# Designing a minibinder against a Bdellovibrio ASCH domain-containing protein

Target sequence: MTYAESVTKMWQTYHEALGVLVPAAIVADSFSDNPQEATELSVLVDKGVKRATASALWSFEKTSTEIPAVGGIFIVTDGKGEAVCIVKTTKVSIIPFNEISEDNAFTEGEGDKSLKYWRRVHIEFYKRQFAPLGLTFEETMPIVFEEFEKVFP

Starting binder: GWEELFKRFMELFDRYFGPTLRMRIKAYILFERVKEQLERGELTRESLREALYELFGERVPDEEDFEEIFEELLEVVEDFIRENQ

In silico complex, binder last:
Amino acid sequence: MTYAESVTKMWQTYHEALGVLVPAAIVADSFSDNPQEATELSVLVDKGVKRATASALWSFEKTSTEIPAVGGIFIVTDGKGEAVCIVKTTKVSIIPFNEISEDNAFTEGEGDKSLKYWRRVHIEFYKRQFAPLGLTFEETMPIVFEEFEKVFP
Amino acid sequence: GWEELFKRFMELFDRYFGPTLRMRIKAYILFERVKEQLERGELTRESLREALYELFGERVPDEEDFEEIFEELLEVVEDFIRENQ
């Protein structure tokens, strides 16, 4: 895995500032496949506006990926793969899609931060993700709702 | 079997893109497309390249880097085919 220099520098600087050993395994990603959207979302995270992300529970099982744990960190990257900030997980909830609240949508902080916007964008996203897999979007599907805060810089 | 191919797909993409949920979902989608095409006898070098590009192309703008990933993916698939014939 080859990360941009800004990613490796940020990972090192953060852990050294805490006075701890720098973990060998860097965790970094963006919030979108689309580079322009990834950059826009990274700005929202950097400003403390975007403070959560939503993922379908089934995808963790299918990919053998552990659900995020409180205290976990990762580097948020922009659309060019450059480091923007580090966030730390503060809360993880498993919520049926149709029970995502106005407060959850506001915390996720995308678009106008409304539940109406949140639902439209996420329904479109999950239908697109599910189509090649032959899966059907269900209003009751469990969502892993991960809340986080920017902790660096 | 399919489980071994899946494991090799995840290991390959973890190495190039990191073990994040988002990248692993893309690798899973790629695996399912490849499996379907193999089951139908429709997989070609070109269809594999196209599938890789559609899912990961924006993350790999450098053509030489993309070709390196593609050649390794092709080897994984070809090994699977040889082992299961």

Nothing here is measured in a lab: every structure is predicted, and every outcome is a model's judgment of the interface.

## Helix 2 and the target's acidic loop

What does R22Q, in the binder's helix 2, do to the starting design? The calculation is indifferent, so the start remains the current lead. Arginine forms salt bridges with target D29 and D33 and hydrogen-bonds to S30 and S32, whereas glutamine only grazes target F125. Binder R59 also loses its bridge to D29. The contacts do not explain why these losses cost so little.

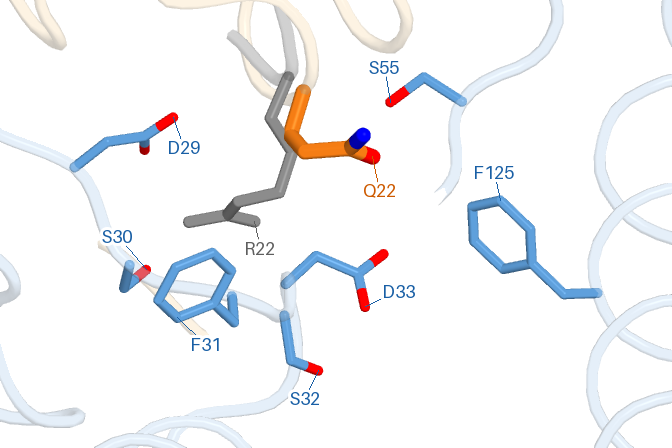
R22Q beside target D29, S30, S32, D33 and F125, with the old side chain gray, the new one orange and target residues blue. The close-ups each come from a single predicted structure, whose polar contacts are dashed; the discussion ignores those that don't recur across predictions.

What about F6Y in helix 1, with R22D and R24H in helix 2? This candidate is favored and becomes the current lead. Tyrosine adds a hydrogen bond to the backbone of target T63. H24 keeps a hydrogen bond to target T65 and rests against it, giving up arginine's contacts with T63 and S64. D22 puts a negative charge near target D29, a likely penalty that the other mutations may outweigh, though none is tested alone here.

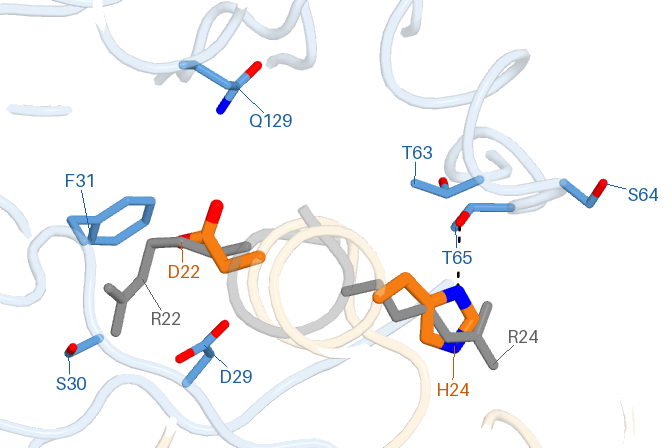
R22D and R24H with target D29, S30, T63, S64 and T65.

## Between target Q129, L133 and the acidic loop

How does I25V, in helix 2, fare? The calculation strongly disfavors it. Isoleucine nestles against target Q129 and L133, while with valine, one carbon smaller, the binder cannot be placed reliably. That carbon may be needed to complete the fit.

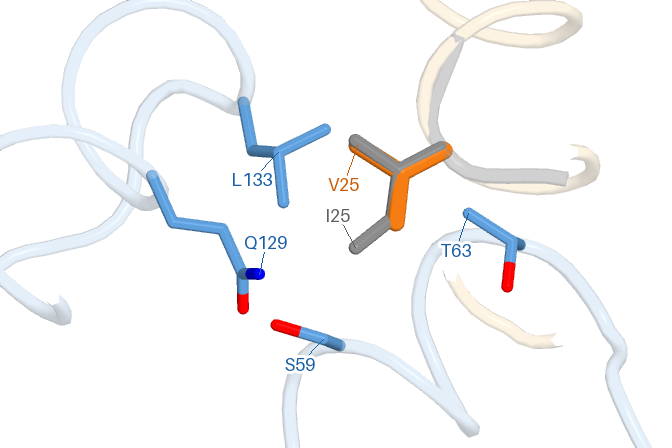
I25V, laid onto the earlier design's pose, near target Q129 and L133.

What happens with I25Y, plus R59Y in helix 3? The pair is strongly disfavored, and no dependable pose emerges. Tyrosine may be too bulky for isoleucine's place, but binder R59's salt bridge to target D29 is also removed, so either mutation could be responsible.

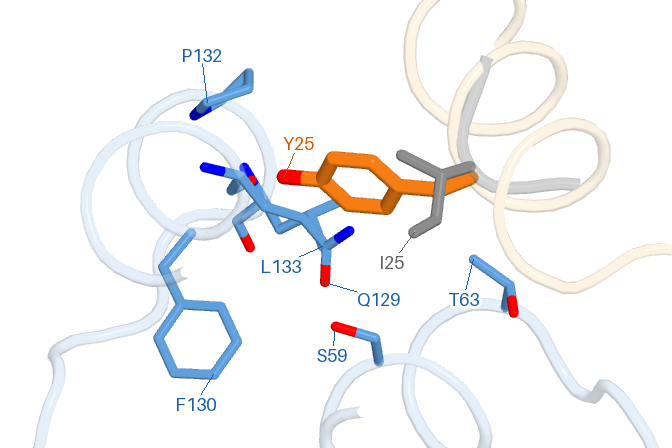
I25Y, superimposed on the earlier design's pose, near target Q129, P132 and L133.

And I25H, with D65Q in helix 4? This candidate is heavily disfavored. Histidine still meets target Q129 and L133 and adds a hydrogen bond to Q129, while Q65 gains contacts with target M1 and T2. However, binder K26 loses its salt bridge to target D33. New hydrogen bonds evidently do not guarantee a better interface.

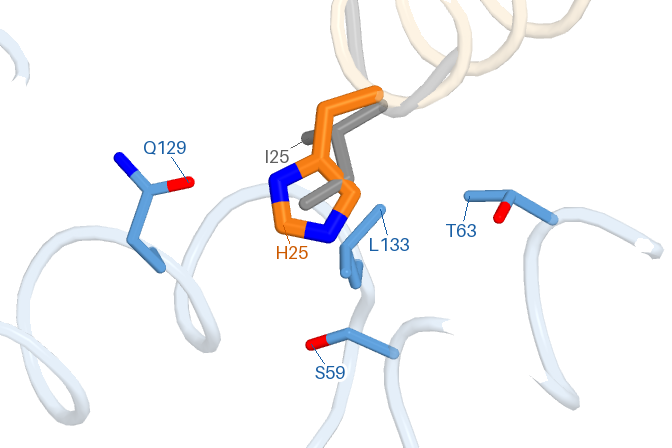
I25H with target S59, T63, Q129 and L133.

Where does D22R, restoring the starting residue, take us? To a design the calculation favors, which becomes the current lead. Aspartate sits near a like charge, whereas arginine bridges to target D29 and D33, hydrogen-bonds to S30 and lies against S32. With only one mutation involved, a better match to this acidic loop is the likely reason.

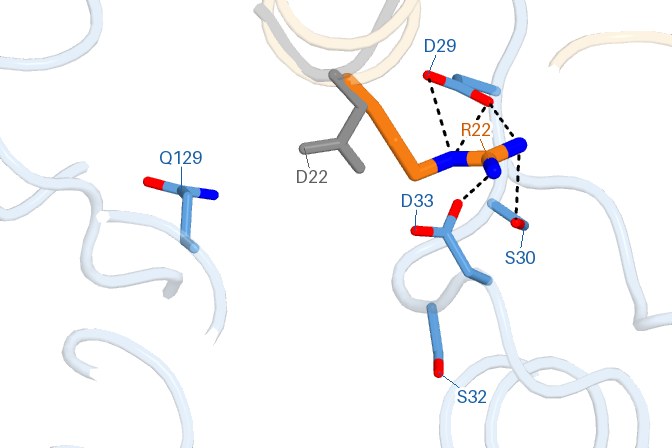
D22R with target D29, S30, S32 and D33.

What if I25Y comes with R59S? The calculation strongly disfavors the combination. Tyrosine retains contact with target Q129 and L133 and hydrogen-bonds to the Q129 backbone, but serine loses the bridge to target D29, and binder F17 stops packing against target T2. The two mutations' effects cannot be separated.

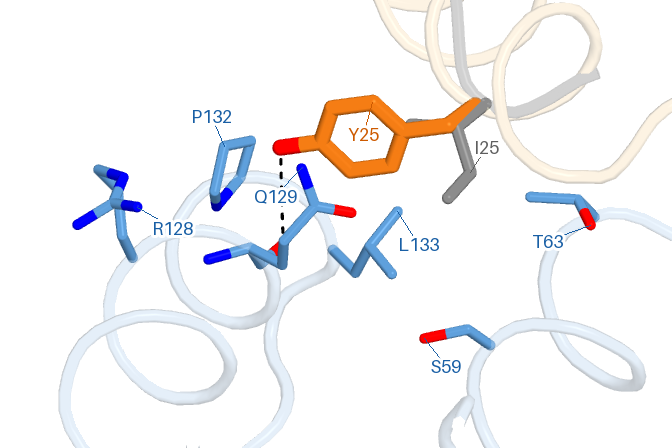
I25Y with target R128, Q129, P132 and L133.

## The target's N-terminus and the surface around F60

How about G18W, in the loop before helix 2, with M23N in that helix? Together they are strongly disfavored. Both original residues only brush the target. Tryptophan now lies against target Y3, I26 and A28, while asparagine makes no lasting contact. Binder F17 loses its backbone hydrogen bond to target Y3, and binder Y16 its packing against T2, suggesting that the large ring may displace its neighbors.

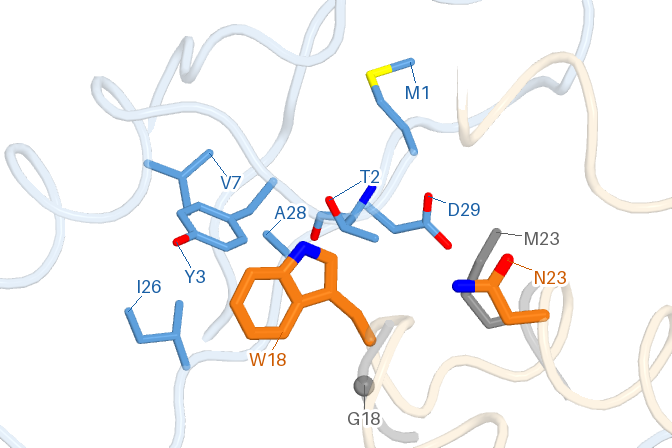
G18W and M23N with target T2, Y3, I26, A28 and D29.

What does L21W do, at the start of helix 2? It is disfavored by a wide margin. Leucine fits against target S59, F60 and T65, but tryptophan leaves the binder's placement uncertain. Its rigid double ring probably does not suit that space.

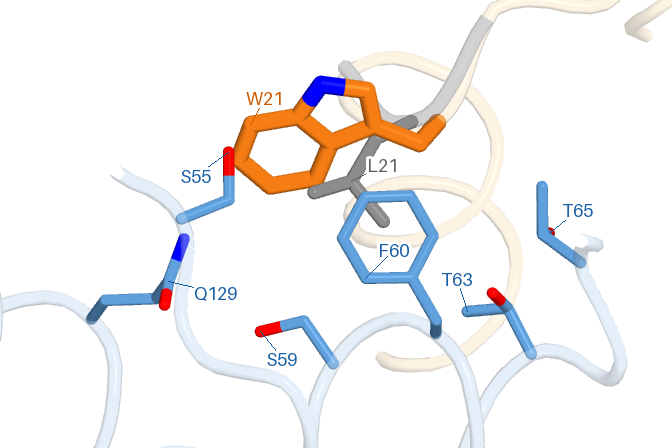
L21W among target S59, F60, T63 and T65.

What follows from Y6E with L21R? The candidate is strongly disfavored, with no trustworthy pose. It removes the tyrosine that hydrogen-bonds to target T63 and puts a charge where leucine meets the nonpolar ring of target F60. Either could be costly.

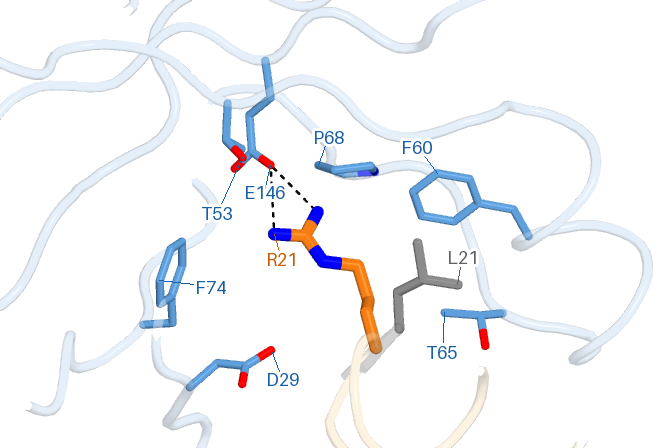
L21R with target D29, F60, T65 and F74.

How do M23H and I25S fare in helix 2? The calculation strongly disfavors them and finds no convincing arrangement. Methionine scarcely reaches target D29, so replacing isoleucine's packing against target Q129 and L133 with a small polar group is the likelier cause, consistent with I25V.

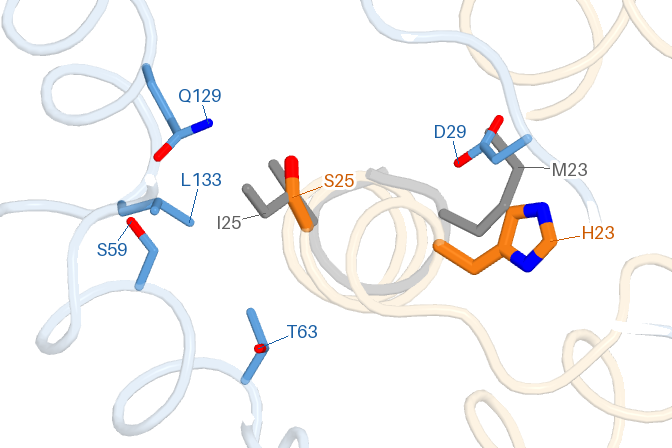
I25S and M23H, laid onto the earlier design's pose, near target D29, Q129 and L133.

What is the effect of Y16F, in helix 1? It is neither favored nor disfavored, and the current lead keeps tyrosine. Both residues rest against target T2 and hydrogen-bond to it through the backbone, so the hydroxyl appears dispensable.

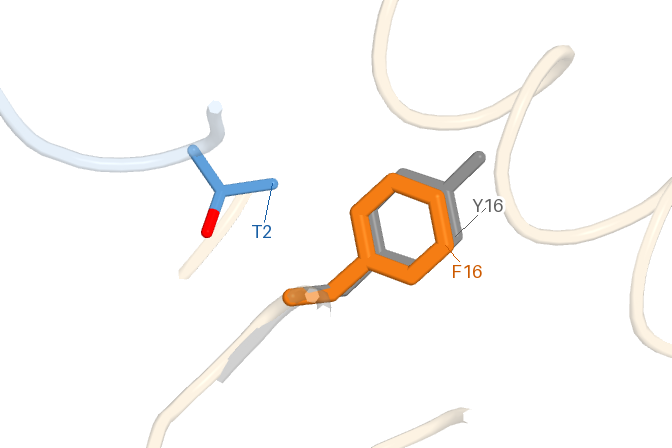
Y16F beside target T2.

## Along helix 2 and around its edges

What about Y28F in helix 2, with I69F in helix 4? The calculation shows no real preference, and neither is kept. F28 preserves tyrosine's packing against target K62, T63 and L133, suggesting that the ring is what matters. Position 69 loses only a glancing contact with target T2, while contacts shift around binder L21, R22 and R59.

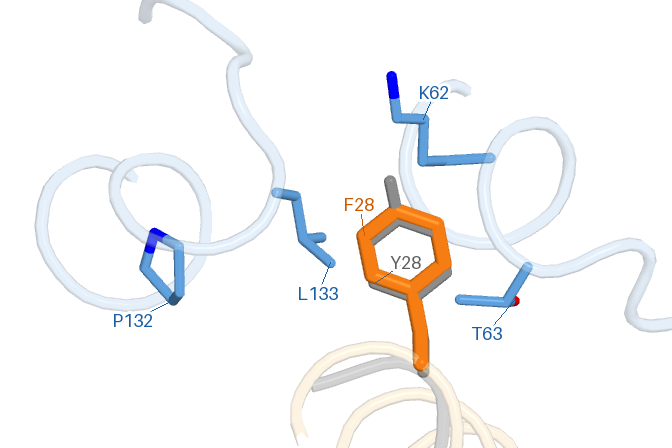
Y28F with target K62, T63, P132 and L133.

What if Y28F comes with L21I and the loop mutation V60Q? This trio is heavily disfavored, and its pose is unreliable. Y28F is tolerated in the previous candidate, and binder V60 hardly meets target T2. Suspicion therefore falls on isoleucine, which branches closer to the backbone than leucine and may fit poorly against target F60, though it is not tested alone.

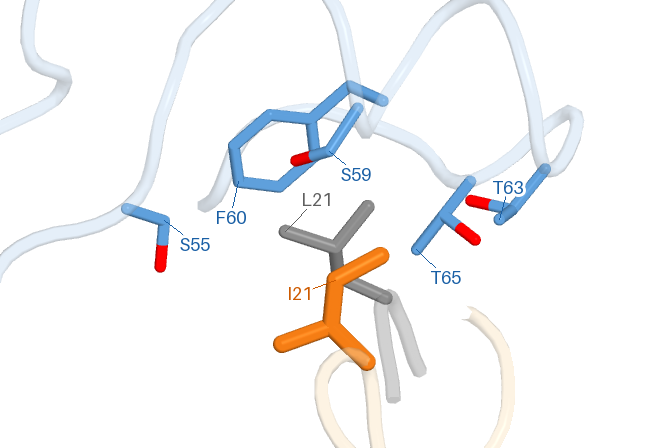
L21I among target S59, F60, T63 and T65.

What do F31K in helix 2 and D79E in helix 4 do? The calculation favors them, and both enter the current lead. Neither position holds a stable contact with the target before or after, and binder Y28 loses its packing against target T63. The contacts do not explain this gain.

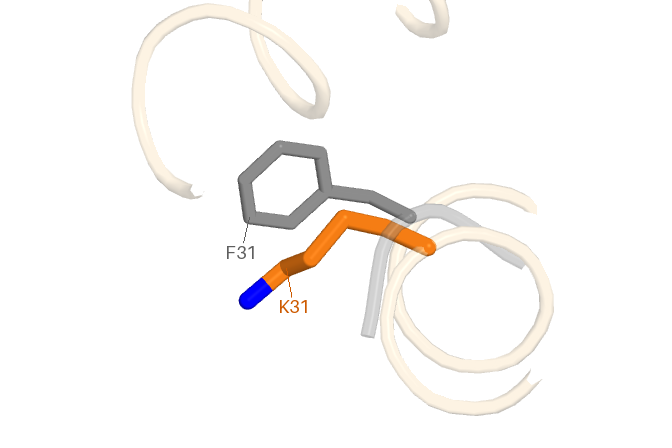
F31K, with no target residue close enough to be drawn.

How does L21M compare? It is disfavored, though less severely than the other candidates mutated here. Methionine keeps leucine's contacts with target S59 and F60 but misses T65, and binder R22 stops packing against target D29. Shape seems to matter as well as hydrophobicity.

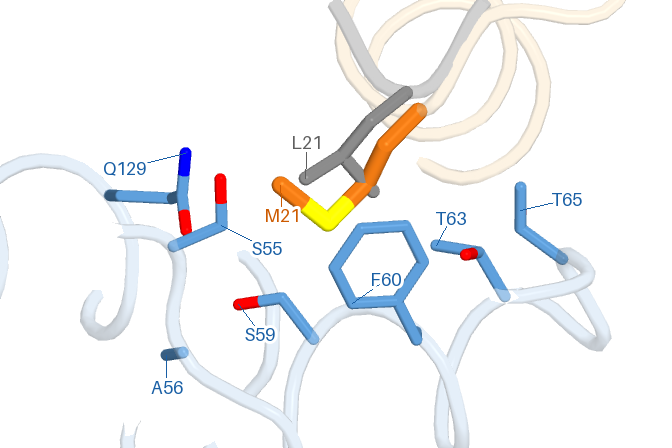
L21M among target S59, F60, T63 and T65.

What comes of R22N with V60L? The pair is strongly disfavored, with no reliable placement. Short, neutral asparagine cannot reproduce arginine's bridges to target D29 and D33. Yet the starting design tolerates glutamine here, so lost charge may not be the whole explanation, and V60L may contribute.

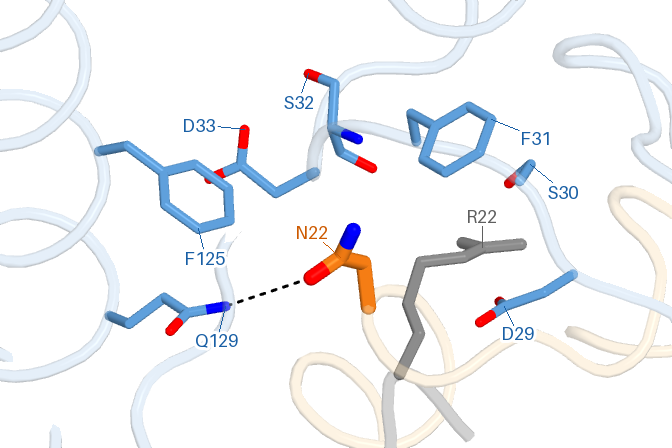
R22N with target D29, S30, S32 and D33.

## The whole interface

The best design carries F6Y, R24H, F31K and D79E, and the calculation strongly favors it over the start, with a confidently predicted interface.

Its sequence: GWEELYKRFMELFDRYFGPTLRMHIKAYILKERVKEQLERGELTRESLREALYELFGERVPDEEDFEEIFEELLEVVEEFIRENQ

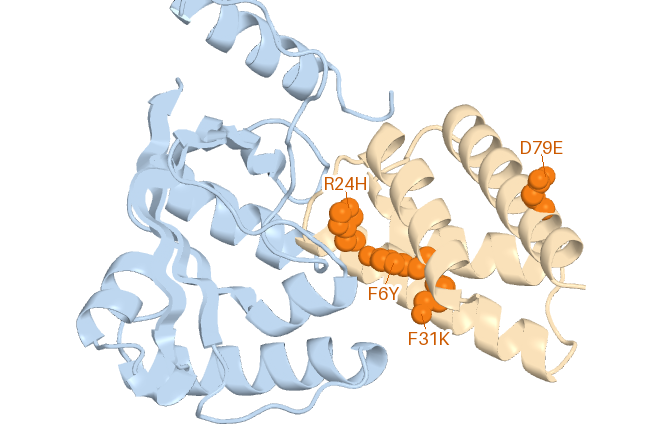
The final complex, with the target pale blue, the binder pale orange and side chains that differ from the start as orange spheres.

So what does this target want? The predictions favor closely fitted aliphatic side chains on binder helix 2: leucine at 21 against target S59, F60 and T65, and isoleucine at 25 against target Q129 and L133. They also favor arginine over aspartate at 22, which joins binder K26 and R59 in pairing with the target's acidic D29 and D33.

Around this core, the favored design has Y6 and H24 hydrogen-bonding to target T63 and T65, an aromatic ring at 28 against target K62 and L133, and backbone hydrogen bonds from positions 16 and 17 to the target's N-terminus. The hydroxyls at 16 and 28 appear optional.

The predictions argue against changing size, shape or polarity at binder positions 21 and 25 and against negative charge at 22. Less certainly, since these mutations never come alone, they also discourage removing R59 or adding bulk at 18.